# Editing a nanobody against UPF0235 protein ENW02_01450

The target was UPF0235 protein ENW02_01450 from Candidatus Woesearchaeota archaeon.

Target sequence: MKIVTVKIKPNASETKILSQNENKLEVAVAAPPEQNKANIELLKFLTKHFKSKVKIIRGLHSREKIIKID

Starting nanobody sequence, numbered sequentially rather than by an antibody scheme: QVQLVESGGGLVQSGDSLRLSCTASGRISDFDPVGWYRQAPGKRRELVADINDEGFIEYADSVKGRFTISRDNTKDTVYLQMNSLKPEDTAVYYCNAMDFEKFAAYWGKGTQVTVSS

Co-folded model of the target and the binder:
Amino acid sequence: MKIVTVKIKPNASETKILSQNENKLEVAVAAPPEQNKANIELLKFLTKHFKSKVKIIRGLHSREKIIKID
Amino acid sequence: QVQLVESGGGLVQSGDSLRLSCTASGRISDFDPVGWYRQAPGKRRELVADINDEGFIEYADSVKGRFTISRDNTKDTVYLQMNSLKPEDTAVYYCNAMDFEKFAAYWGKGTQVTVSS
């Protein structure tokens, strides 16, 4: 289990990591922020990136999120 | 397939209270978060309140102090207590449940709330 802070930039043209250090990520997200659309896209991307189950534990409606990685 | 069924809407006077209920056909505890959105005619669907499985609650600024979201996992139901209703609260209210493990969102059909002045 690992905890990371993720800052998102929604409404991007593609989903990709913009910057990364030990426990912080900045991610462009190719989805609008409304109605959890960006959250779904982010979790799909991070699940593939980390090859693990990921969950937003805090910041569902914020650009900064706390995410648990199993 | 999960179904969400809203109830409790209606026509009320300004200042009245209503309690909306949303019952899931499966276990409501399998979703994170669960919550309420609303859509007034000619406007986009927007968040009213949601609650995650850690117990963190978020409200739209326009409803803070007047609305309360709660969840009863034993009844597979999420509630929205709406106090001090205003005409601008008039909308169709939709229940929403997120299944981030399946990357899916589920929506109810909505329940109309109409607040007359």

Every structure and every effect on binding described here came from computation, not from an experiment.

## Round 1: M98L

The M98L mutant was predicted to preserve target binding at about the starting level. Neither methionine nor the branched leucine at this CDR3 position gave a reliable model of the complex, so there were no contacts to compare. The starting sequence remained the best design so far.

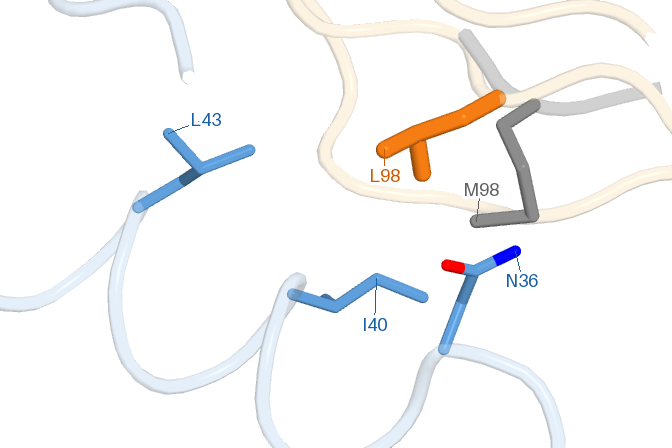
M98L, with the old side chain in gray, the new one in orange, and target residues Asn36, Ile40 and Leu43 in blue. Dashes in these pictures mark polar contacts in a single prediction; the text follows the consensus of the predictions, so the two can differ.

## Round 2: D50Y

Compared with the best design so far, D50Y in CDR2 produced equivalent predicted binding. The aspartate had no trustworthy placement against the target, whereas the tyrosine rested on the target's Leu60. An aromatic ring suits a leucine neighbor, but the contact brought no clear gain, and the edit was dropped.

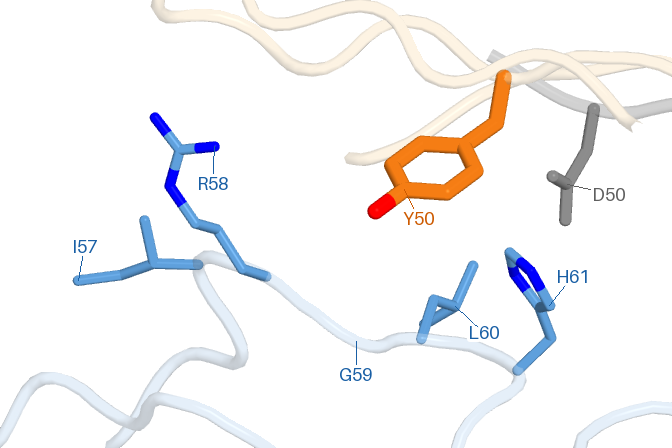
D50Y beside the target stretch from Ile57 to His61.

## Round 3: F103Y

Computed affinity following F103Y turned out essentially unchanged. The edit added a hydroxyl to a CDR3 ring whose partners had been uncertain. The tyrosine lay against Ile40, Leu43 and Lys44 on a target helix, a plausible surface for a ring, but with no advantage to show for it, Phe103 stayed.

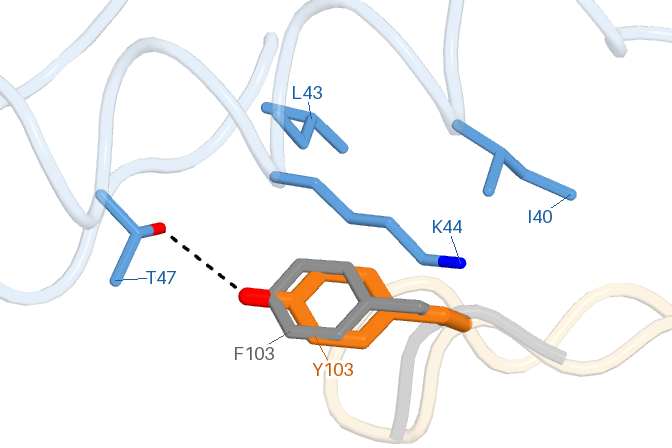
F103Y with target residues Ile40, Leu43, Lys44 and Thr47.

## Round 4: D32A

Given D32A, the binder was expected to bind the target no differently. Alanine removed a negative charge from CDR1, but neither version settled into a dependable position on the target, so contacts could not explain the result. Asp32 was kept.

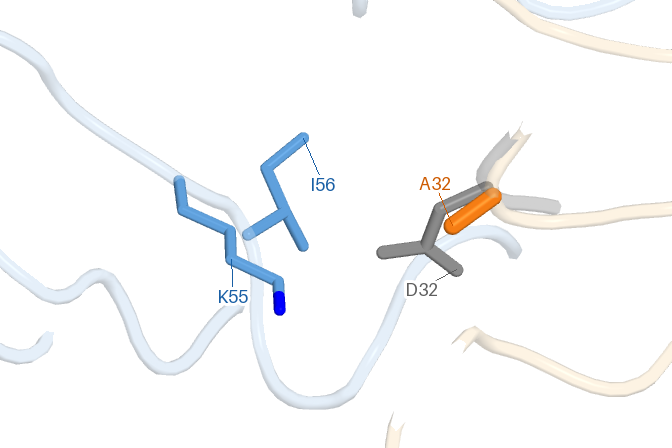
D32A with target residues Lys55 and Ile56.

## Round 5: E58Q

With E58Q made, recognition of the target was predicted to continue unaltered. Glutamine kept the shape of this CDR2 glutamate without its charge, and leaned on the target's His61. The original had no reliable contacts for comparison, and the edit was set aside.

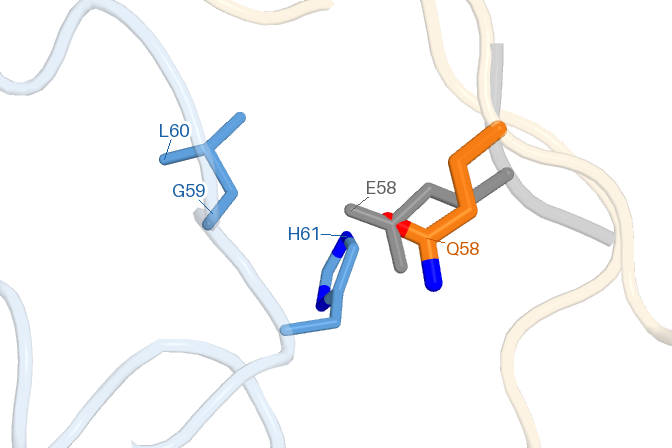
E58Q with target residues Gly59, Leu60 and His61.

## Round 6: F56Y

The F56Y mutant left modelled binding about where it was. With or without the extra hydroxyl on this CDR2 ring, the nanobody's placement on the target was unresolved. The starting sequence was still the best design so far.

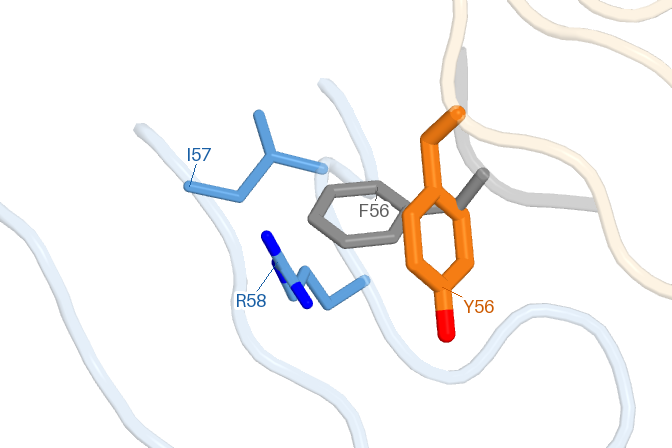
F56Y with target residues Ile57 and Arg58.

## Round 7: P33V

Set against the best design so far, P33V produced far tighter predicted binding. With proline at this CDR1 position, the complex had no convincing arrangement. Valine nestled against Leu60 in a target loop, pairing two hydrophobic side chains.

Replacing proline also frees the backbone and restores its amide hydrogen, so the gain may have come from the shape of CDR1 as well as from the contact. P33V was carried forward.

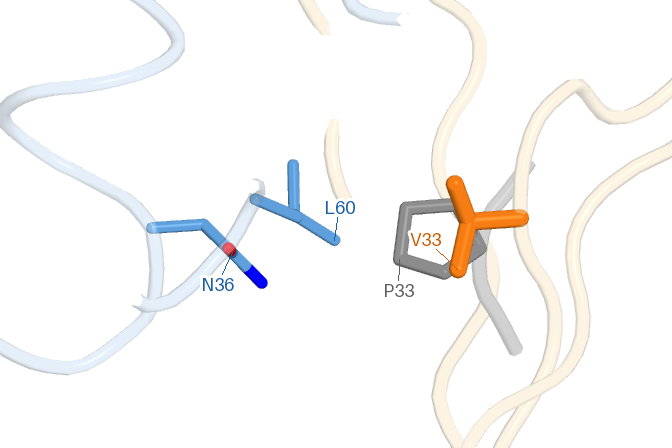
P33V with target residues Asn36 and Leu60.

## Round 8: A105N

Predicted affinity following A105N turned out higher. In CDR3, Ala105 had only grazed the target's Ile40. Asparagine packed against that residue and formed a hydrogen bond to the backbone of the target's Gln35, while the binder's framework Arg45 also came to rest on Gln35.

The longer, polar side chain probably helped by reaching a backbone group that a methyl could not bond with. A105N joined P33V in the best design so far.

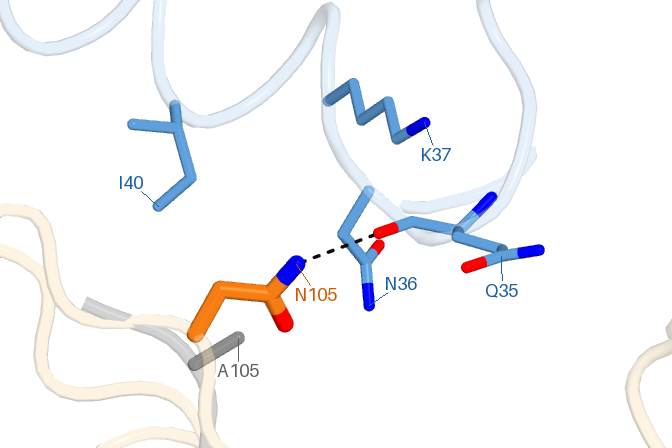
A105N with target residues Gln35, Asn36, Lys37 and Ile40.

## Round 9: A104G

Given A104G, the binder was predicted to bind about as well as before. Alanine and glycine at this CDR3 position both just brushed the target's Ile40, suggesting that the methyl group contributed little. The edit was not kept.

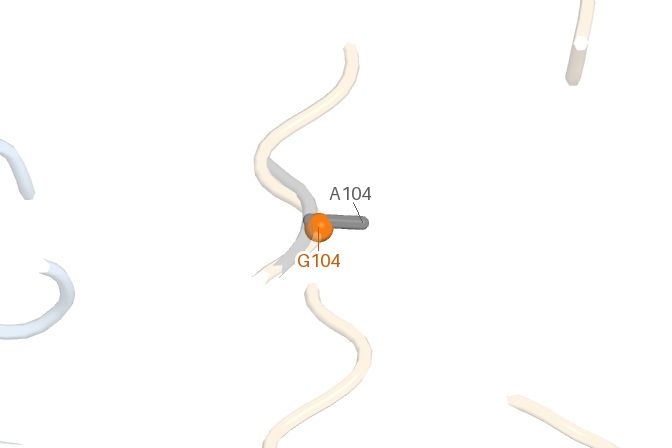
A104G, with no target residue close enough to be drawn.

## Round 10: F103H

Once F103H was made, modelled recognition of the target deteriorated. Phe103 in CDR3 had lain across Leu43, Lys44 and Thr47 of the target helix. Histidine kept those neighbors and added a hydrogen bond to Thr47.

That bond apparently did not repay the loss of a larger, more hydrophobic ring. Tyrosine, which retains that ring, had been neutral earlier, although in a design without the later edits. Phe103 stayed.

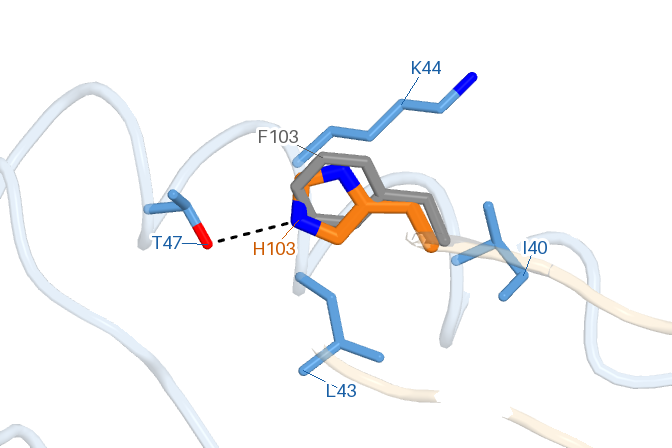
F103H with target residues Ile40, Leu43, Lys44 and Thr47.

## Round 11: E101A

The E101A mutant preserved predicted binding. Glu101 in CDR3 had rested against the target's Lys53 and formed a salt bridge with it, while alanine hardly reached it. The ion pair may have been worth little because charged groups give up favorable interactions with water in order to meet. With nothing gained, Glu101 was retained.

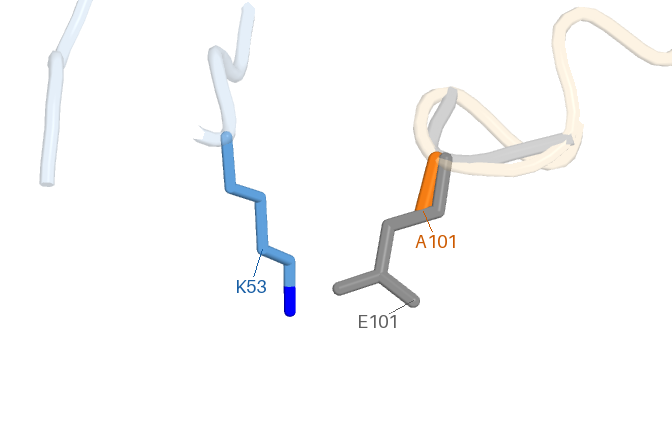
E101A with the target's Lys53.

## Round 12: N96R

Relative to the best design so far, N96R produced far looser computed binding. Asn96, at the base of CDR3, had made a hydrogen bond to the target's Asn36. Arginine lost it and only skimmed Asn36, Leu60 and His61.

The effects spread through the binder. Tyr37 lost its own hydrogen bond to the target's Asn36, Arg45 left the target's Gln35, and Phe103 traded Thr47 for Ile40 on the target helix. A new hydrogen bond from the binder's Asn52 to the backbone of the target's Ile57 did not compensate. The long, charged arginine probably could not fit where the small amide had, and shifted the interface. The edit was discarded.

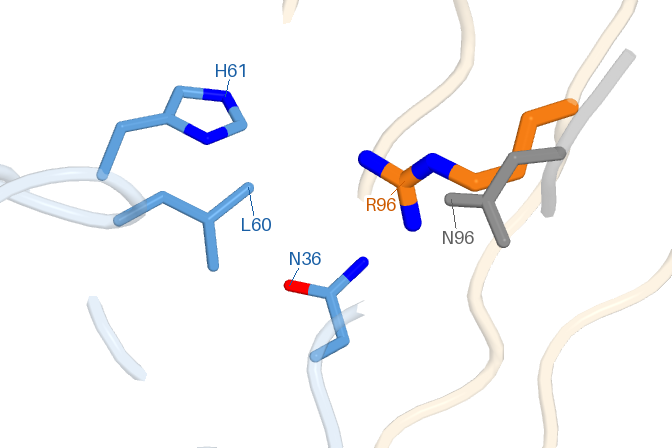
N96R with target residues Asn36, Leu60 and His61.

## Round 13: F56R

Modelled affinity following F56R came out higher. Phe56 in CDR2 had lain against the target's Arg58, and arginine did the same, bringing two positive charges close together.

The contacts did not explain the gain. Arginines can stack their flat guanidinium groups, and acidic residues in CDR2 might have softened the repulsion, but both ideas are conjecture. F56R was carried forward with P33V and A105N.

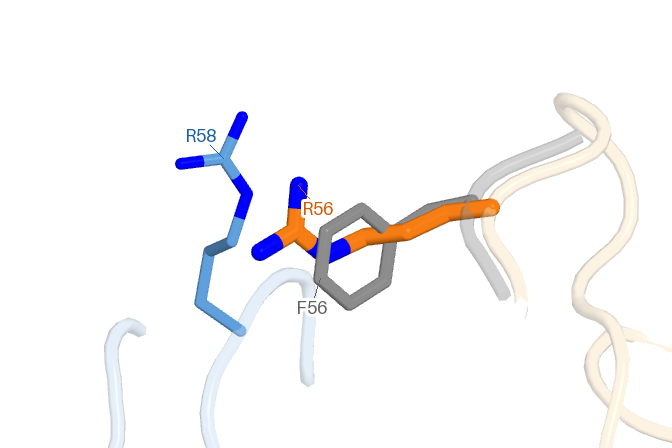
F56R with the target's Arg58.

## Round 14: D53E

Given D53E, the binder was expected to hold the target much as before. Aspartate and the longer glutamate at this CDR2 position each formed a salt bridge with the target's Lys55. The extra reach seemed to offer nothing, and Asp53 stayed.

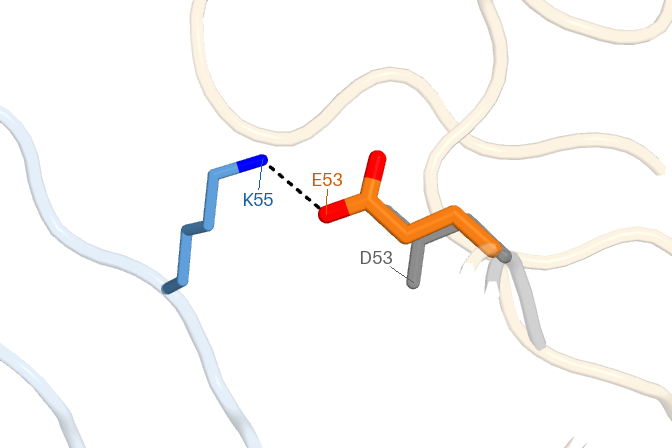
D53E with the target's Lys55.

## Round 15: D53T

With D53T in place, predicted recognition continued essentially unaltered. The neutral threonine gave up the aspartate's salt bridge to the target's Lys55 and found no consistent partner. The binder's Asp32 also paired with that lysine, which may have made this bridge dispensable. The edit was not adopted.

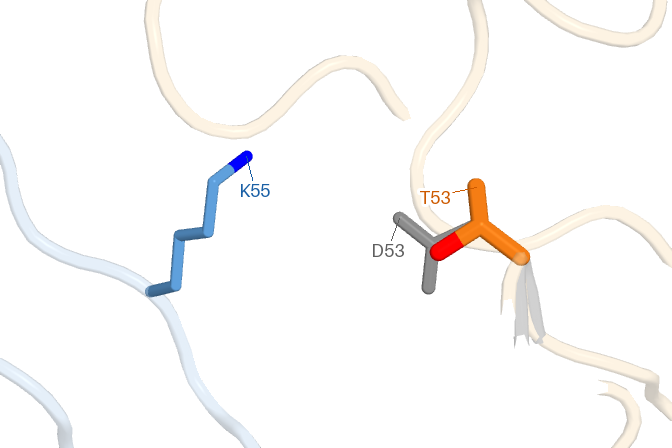
D53T with the target's Lys55.

## Round 16: D32N

The D32N mutant also preserved computed binding. Asp32 in CDR1 had formed a salt bridge with the target's Lys55, whereas asparagine made only glancing contact. The binder's Glu54 picked up a salt bridge to the same lysine, plausibly covering the loss. Asp32 was kept.

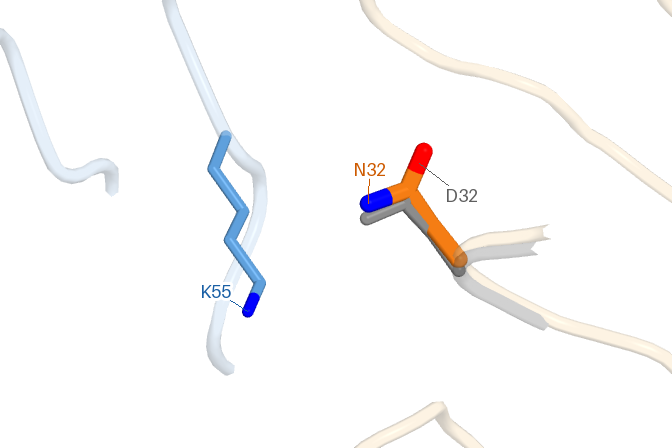
D32N with the target's Lys55.

## The final design: P33V, A105N and F56R

The best design overall carried P33V, A105N and F56R. It was predicted to bind far better than the starting nanobody, and its interface was modelled with confidence.

Final sequence: QVQLVESGGGLVQSGDSLRLSCTASGRISDFDVVGWYRQAPGKRRELVADINDEGRIEYADSVKGRFTISRDNTKDTVYLQMNSLKPEDTAVYYCNAMDFEKFANYWGKGTQVTVSS

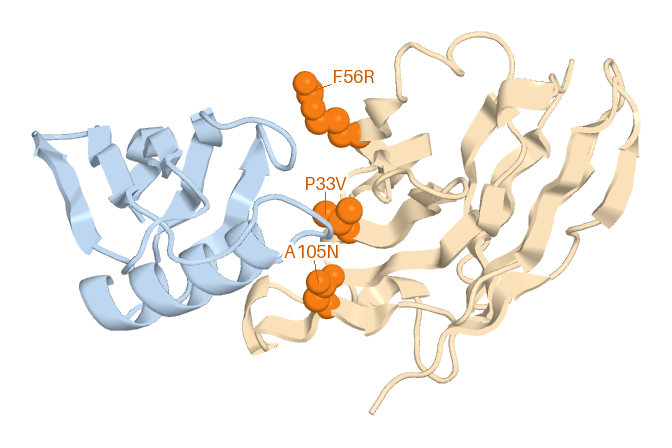
The whole final complex, with the target in pale blue, the binder in pale orange, and side chains that differ from the start as orange spheres.

## What this target wants from a binder

The predictions favored hydrophobic side chains against the target's Leu60 and its helix from Ile40 to Thr47. On the binder, that meant valine rather than proline at position 33 and phenylalanine rather than histidine at 103. The binder's Met98 and Phe100 spanned both patches in the final model, although no edit tested them in that setting.

Around the target's Gln35 and Asn36, the predictions favored compact hydrogen-bonding side chains: asparagine at binder positions 96 and 105. The binder's framework also took part, with Tyr37 bonding to Asn36, Arg45 and Trp107 resting on Gln35, and Arg44 pairing with the target's Glu34. The target's His61 was met by the binder's Tyr37, Leu47, Asp50 and Glu58.

Charge was a weaker guide. Arginine was preferred to phenylalanine at binder position 56 despite facing the target's Arg58, and the salt bridges from positions 32, 53 and 101 could be removed one at a time at little predicted cost. The changes the predictions argued against were a long, charged residue at 96, a smaller polar ring at 103, and a return to proline at 33.